# Editing a minibinder against a septum formation initiator

The binder covers a varied surface on the septum formation initiator of Rhodoplanes serenus: the edge of a strand, a helical face mixing hydrophobic and charged side chains, and a long loop rich in proline.

Target sequence: MSECLVVLSAATAADVLAALRSRFRVTSALPPRLAVVDVDDAEAESALARLRATPGVEAVVADPAAPIPGGLTADELLFVDAWRQRPALRSKARPGEGLPWDAEGFEPPDRPRRR

The starting binder, a helical protein of 94 residues: DEERELKAFPIGFILQLEAVDHPAGFIRENRRGIVRYLRGPSGRRTFRRLFRRIDIAEEKREKLVAFLEEMIEKLKRRDPRARRAAVALLDIVL

Predicted complex (target, then binder):
């Protein structure tokens, strides 16, 4: 599964977002203009084509490194930045996989001074 | 820009929870960054403003609530500051 960023036209964004939710798995959105859609890798080309063909969709970005359309607000840019960070934050196989998050002397952040 | 990255990190954490096969391990590795950003006044304010606008799938919301409840319980003896940050996040998410 891959998550792609969908940028909507501001003029029709509410109607387009509702239509996207009826046809695709929208995992998060920042109304009015931004949505993240979960796309099956096996059907990626077909799903991207259907997204791009949807009236009111200005862009569909599958690659977090690809350019994003201009004209986004500061808050919208923060949402895009958060979406772009997703691959770097994704879990990988690691030693101790499956252990409780507090196992093996897990230390609290900022190592508070002991008193 | 560095300020953008600092403000986006807690939101990116929230958006990532669904994608991981091992959510406890993923959250453990990013815990320090989240607590650092959310303990700051600017980080919590930015998160509150944006999270109330962000519409996330109910499945992600449920996972986030469960994780925050576990964090709150596990942190009460270890790190009272981090516990307070987790309580503030849960209040925003609910």
């Amino acid at each position: 599964m891959s998550e792609c960023l969908v940028v909507l036209s501001a003029a029709t964004a509410a109607d387009v977002l509702a239509a996207l939710r009826s046809r695709f798995r929208v995992t998060s959105a920042l109304p009015p203009r931004l949505a993240v859609v979960d796309v099956d890798d096996a059907e990626a080309e077909s799903a991207l084509a259907r997204l791009r063909a949807t009236p009111g969709v200005e862009a569909v970005v599958a690659d977090p490194a690809a350019p994003i359309p201009g004209g986004l607000t500061a808050d919208e840019l923060l949402f895009v930045d958060a979406w772009r960070q997703r691959p770097a934050l994704r879990s990988k196989a690691r030693p101790g996989e499956g252990l409780p998050w507090d196992a093996e002397g897990f230390e609290p952040p900022d190592r508070p001074r002991r008193r | 820009d560095e300020e953008r990255e600092l403000k986006a990190f807690p939101i990116g954490f929230i958006l990532q929870l669904e994608a991981v096969d091992h959510p406890a391990g993923f959250i453990r590795e990013n815990r320090r960054g989240i607590v650092r950003y959310l303990r700051g006044p600017s980080g919590r304010r930015t998160f509150r403003r944006l999270f109330r606008r962000i519409d996330i799938a109910e499945e992600k919301r449920e996972k986030l609530v469960a994780f925050l409840e576990e964090m709150i319980e596990k942190l009460k003896r270890r790190d009272p500051r981090a516990r307070r940050a987790a309580v503030a996040l849960l209040d925003i998410v609910l």

All structures and binding effects described here come from computation, and none has been measured. Each design edits the binder and is compared with the parent sequence, the best design up to that point.

## 1. What does G25H+R28L do?

This design is predicted to bind worse. In binder helix 2, H25 reaches target W101 and F106, where glycine had no lasting contact, and L28 keeps arginine's contact with target F106 while adding P108. However, the binder shifts and loses contacts elsewhere, including with target E97 and T27, which may outweigh the gains.

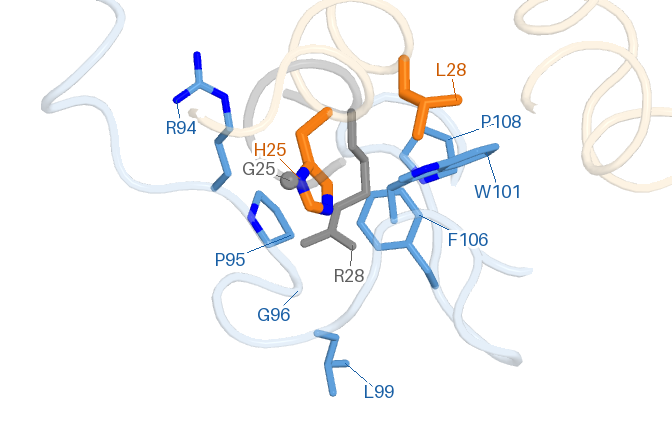
G25H+R28L near target W101, F106 and P108, with the old binder overlaid on the new pose, old side chains gray, new ones orange and target residues blue. Only one of the repeated predictions is pictured each time, with dashes for its possible hydrogen bonds; the text follows the consensus of the predictions, so the two can differ.

## 2. How does R4F+A8V fare?

The calculation disfavors it. In binder helix 1, R4 lies against target L78 and forms a salt bridge with D81, whereas phenylalanine merely rests on D81. Binder position 8 touches that aspartate either way, so the lost charge pair is a plausible cause.

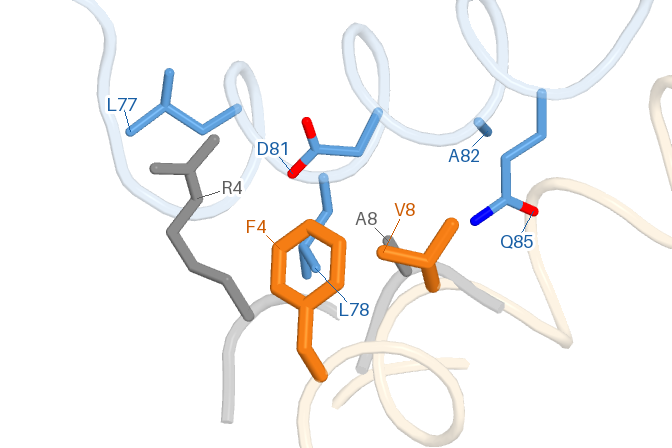
R4F+A8V beside target L78, D81 and A82.

## 3. What follows from E5R+A8T?

A weaker binder is expected. Binder E5 only grazes target Q85, and arginine finds no stable partner. The polar, branched threonine gives up alanine's contact with target D81, while contacts with target L89 and R25 are lost farther away.

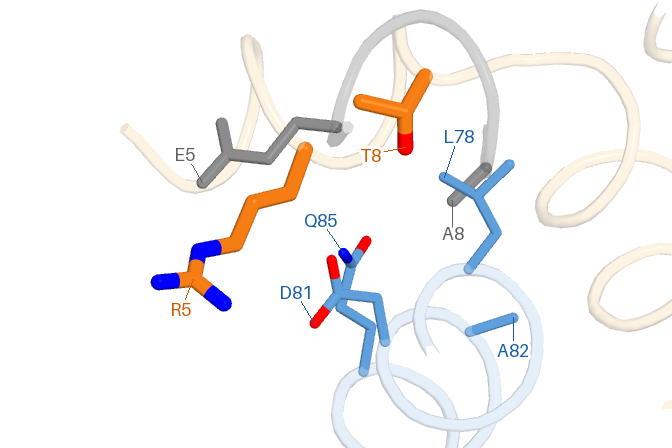
E5R+A8T near target D81 and Q85.

## 4. What is the effect of I11F+A24M?

The pair is predicted to be deleterious. Binder position 11 leaves target A82 for L30, D75, L78 and F79, and position 24 trades target W101 for a backbone hydrogen bond with E97. The binder moves, suggesting that the extra bulk fits only at the expense of other contacts.

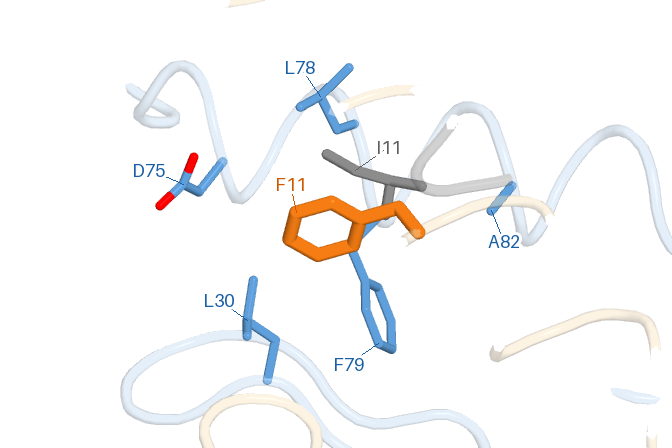
I11F among target L30, D75, L78, F79 and A82.

## 5. How does R31N+R32Y compare?

It is disfavored by the calculation. Binder position 31 stays marginal, while Y32 keeps contact with target P109 and replaces a like-charge approach to R111 with a hydrogen bond to its backbone. These local changes do not explain the result, though a backbone bond to target T27 disappears elsewhere.

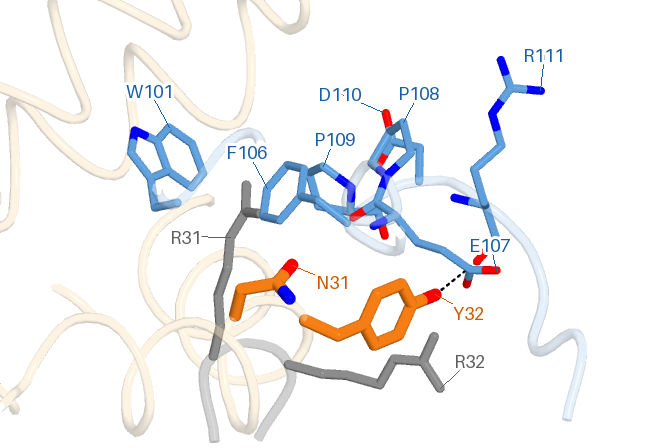
R31N+R32Y along target E107, P109 and R111.

## 6. What happens with E18Q+V20L?

Binding is predicted to worsen. Binder Q18 hydrogen-bonds to target S28 and avoids the like charge of target E3, but forfeits the salt bridge to R25. The previously unengaged binder position 20 now reaches target L89. Binder R49 also loses its bridge to target D75, so weaker charge pairing may be responsible.

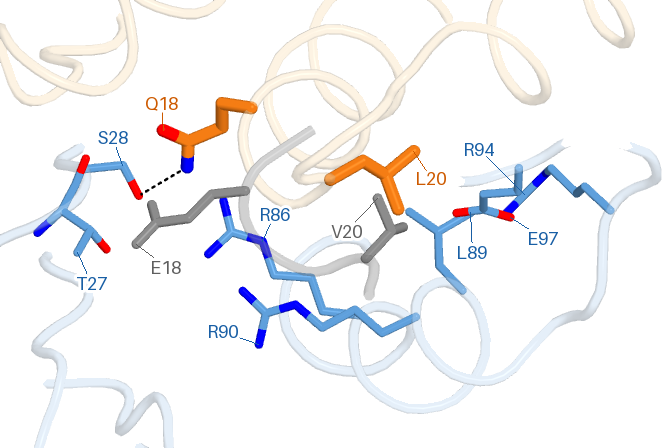
E18Q+V20L near target S28 and L89, with the old binder overlaid on the new pose.

## 7. Where does E29Q+L50Y lead?

This design is expected to be a weaker binder. At binder position 29, a salt bridge with target R94 becomes a hydrogen bond. In binder helix 3, tyrosine hydrogen-bonds to target D75 but lacks leucine's hydrophobic contact with L78. Either exchange could be costly, as could binder R4's lost contacts.

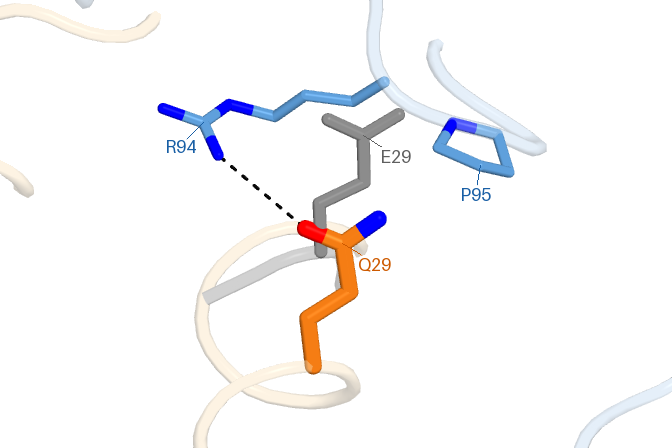
E29Q beside target R94 and P95.

## 8. What does F9T+V35H change?

The edits are predicted to be deleterious. Binder position 9 moves from the fringes of target Q85 and L89 onto L78, and histidine loses valine's nonpolar contact with target P109. The binder settles differently, separating its R4 from target L78 and D81.

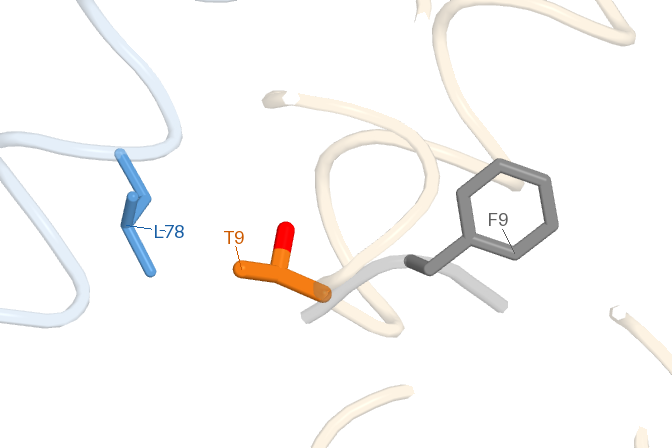
F9T beside target L78, with the old binder overlaid on the new pose.

## 9. How does Q16K+L50Y turn out?

It is predicted to bind worse. Binder position 16 switches its hydrogen bond from target R86 to Q85, perhaps because lysine and arginine repel, and stays against L89. Binder Y50 again trades target L78 for a hydrogen bond to D75. The pose changes, and neither edit can be blamed alone.

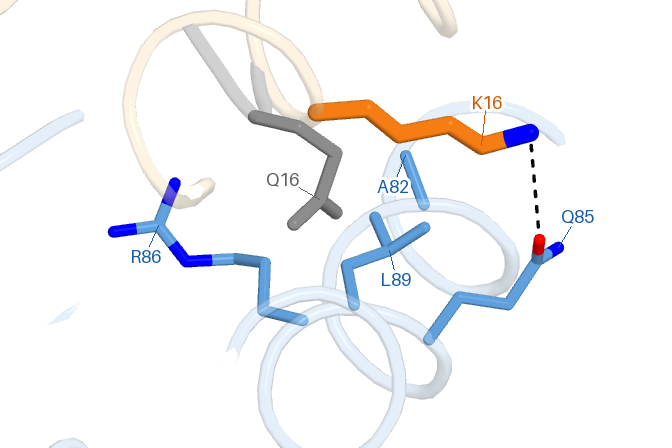
Q16K near target Q85, R86 and L89.

## 10. What comes of D55E+A57E?

The calculation favors this design, which becomes the parent sequence. Both edits lie in the binder loop along the target strand. Binder E55 preserves the salt bridge with target R21 and the backbone bond with A29, and its longer side chain reaches P31. Binder E57 stays against target T27, losing alanine's backbone bond there but pairing with R25.

Long acidic side chains plausibly suit this arginine-flanked strand. The binder also shifts, pairing its K7 with target D75, so the benefit may not be purely local.

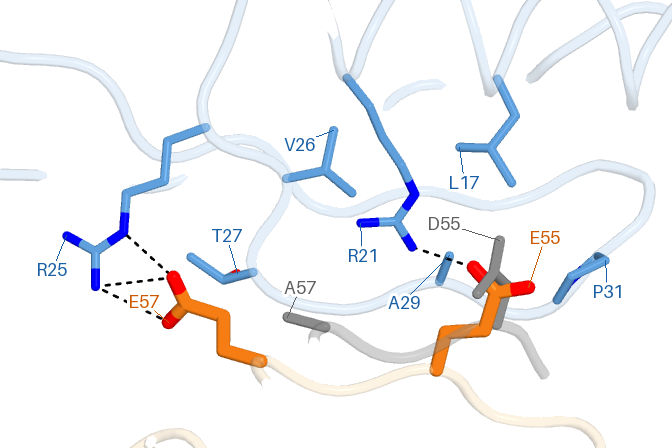
D55E+A57E alongside target R21, R25, T27, A29 and P31.

## 11. What does E57P+L75T bring?

A weaker binder than the new parent sequence is expected. Proline still meets target T27 but cannot form the salt bridge to R25. In binder helix 4, the smaller, more polar threonine retains leucine's contact with target W101. Elsewhere, binder R4's bridge to target D81 breaks.

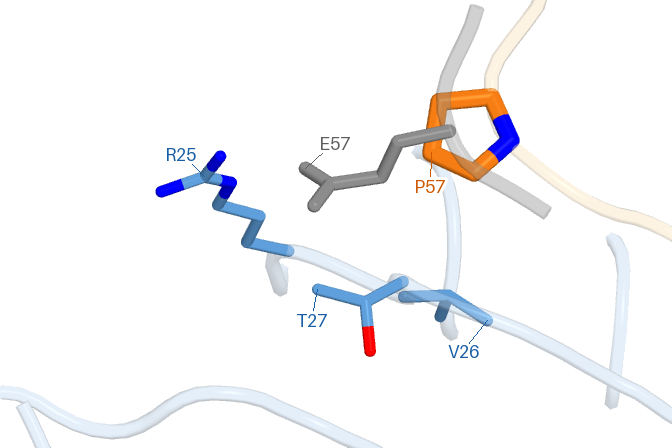
E57P beside target R25, V26 and T27.

## 12. How does K7D+L75K fare?

This design is predicted to bind far worse. Binder K7's salt bridge with target D75 gives way to acid facing acid, a likely penalty, and nearby binder R4 loses its contacts. Binder K75 stays on target W101, hydrogen-bonds to its backbone and reaches D102 and F106, apparently without compensating.

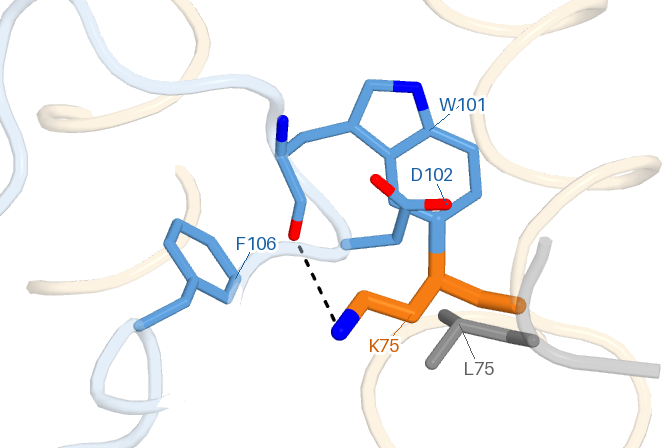
L75K near target W101, D102 and F106.

## 13. What is the effect of R31I+F67W?

It is predicted to be neutral, and the parent sequence stays. Binder position 31 moves from target W101 to P109, while position 67 rests against W101 with either aromatic ring. These may simply be comparable ways to cover the target loop.

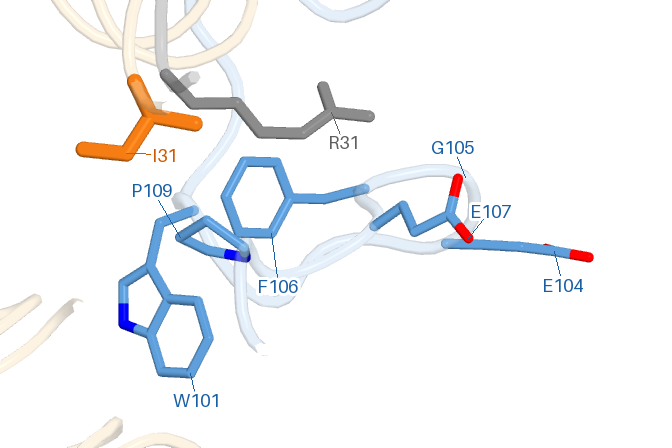
R31I near target W101, F106 and P109.

## 14. What happens with F26Y+E57R?

Predicted binding is about the same, and the edits are not kept. Either ring at binder position 26 only brushes target R94. Binder R57 puts a like charge beside target R25 but restores the backbone bond with T27. That bond may offset the lost salt bridge, which appears dispensable here.

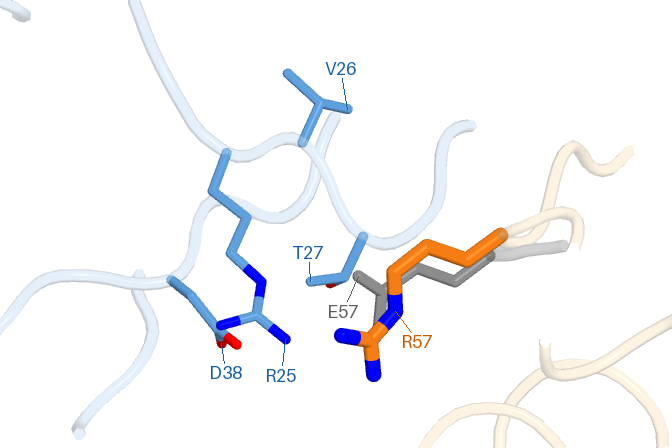
E57R near target R25, T27 and D38.

## 15. How does V20A+R31L compare?

The calculation disfavors it. Binder position 20 loses a faint contact with target R94, and position 31 leaves target W101 without finding another partner. As the binder repositions, its E29 loses salt bridges to target K92 and R94, a possible source of the decline.

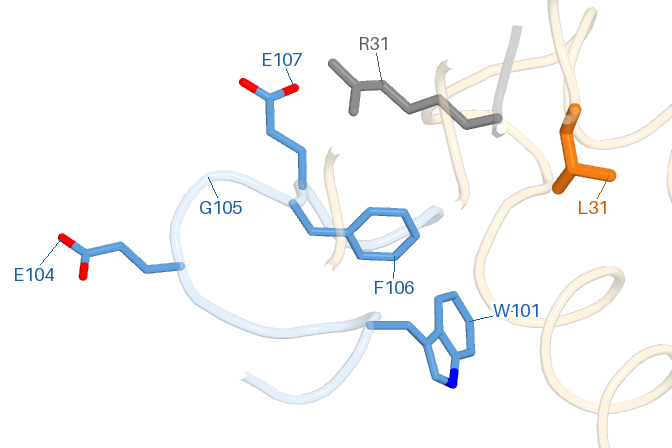
R31L near target W101, F106 and E107.

## 16. What follows from L15M+R53A?

The pair is predicted to be beneficial and is carried forward. Binder M15 keeps leucine's contacts with target F79 and A82, adds W83, and meets R86 through a backbone hydrogen bond instead of packing. Flexible methionine may fit this aromatic patch better. At binder position 53, alanine surrenders close contact with target L30 and a salt bridge with D75. Neither edit is tested alone, so the credit cannot be divided.

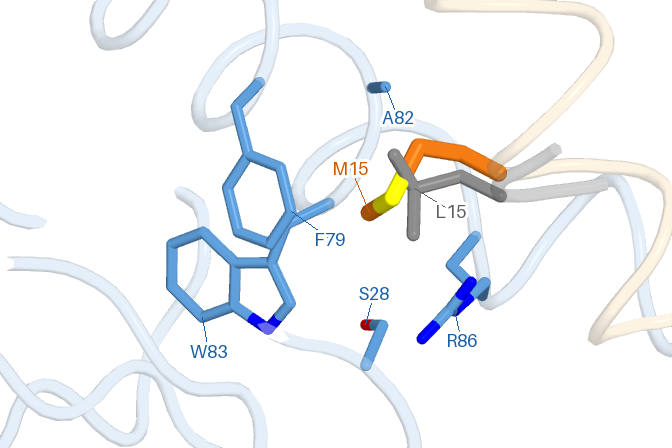
L15M among target F79, A82, W83 and R86.

## 17. What does E57D+R81I do?

This design is expected to be a weaker binder. The shorter binder D57 keeps the bridge to target R25 and exchanges packing against T27 for a backbone bond. In binder helix 5, isoleucine loses arginine's salt bridge with target D110 and finds no replacement, which may be the greater cost.

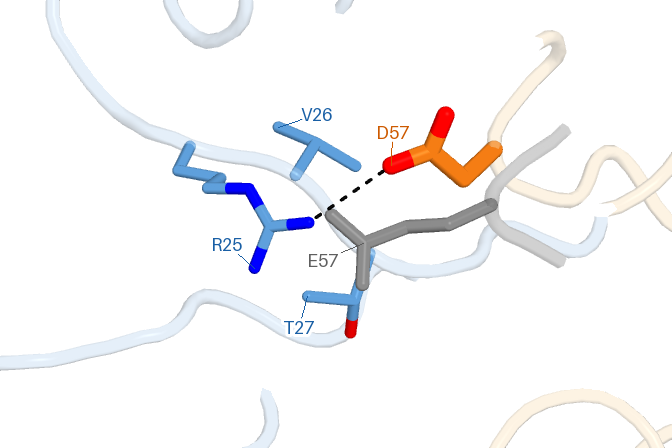
E57D beside target R25, V26 and T27.

## Which design is best overall?

Design 16, carrying L15M+R53A+D55E+A57E, is predicted to bind far better than the starting binder, and its interface is modelled with confidence.

Its sequence: DEERELKAFPIGFIMQLEAVDHPAGFIRENRRGIVRYLRGPSGRRTFRRLFRAIEIEEEKREKLVAFLEEMIEKLKRRDPRARRAAVALLDIVL

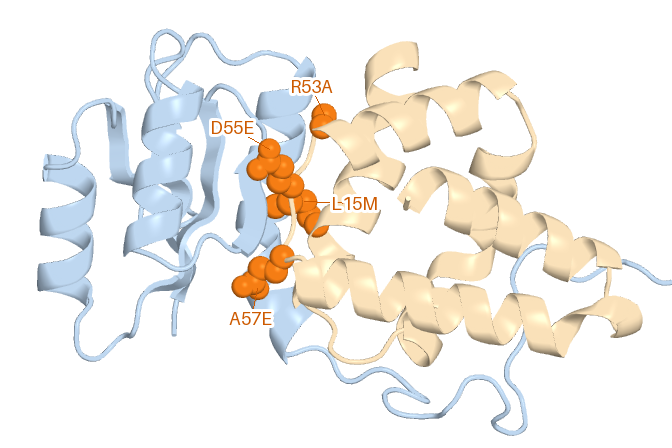
The final complex, with the target pale blue, the binder pale orange and the side chains of L15M+R53A+D55E+A57E as orange spheres.

## What does this target want from a binder?

Since all edits come in pairs, preferences at single positions are inferences. On the target's helical face, the predictions favor positive charges at binder positions 4, 7 and 49, opposite target D81 and D75. Beside them, nonaromatic hydrophobic side chains, binder I11 and M15, cover target L78, F79, A82 and W83. Alanine suffices at binder position 53.

Along the strand, the favored design has glutamates at binder positions 55 and 57, facing target R21 and R25, with a backbone bond to A29, although arginine seems tolerated at 57. On the long loop, binder E29 pairs with target K92 and R94, and binder R81 with target D110. Nonpolar binder V35, F67, M71 and L75 cover target W101, F106, P108 and P109.

The predictions argue against an acid facing target D75, and against removing the charges at binder positions 4, 29 and 81. They also caution against bulk at binder positions 11 and 25, where new contacts come with a displaced binder and losses elsewhere.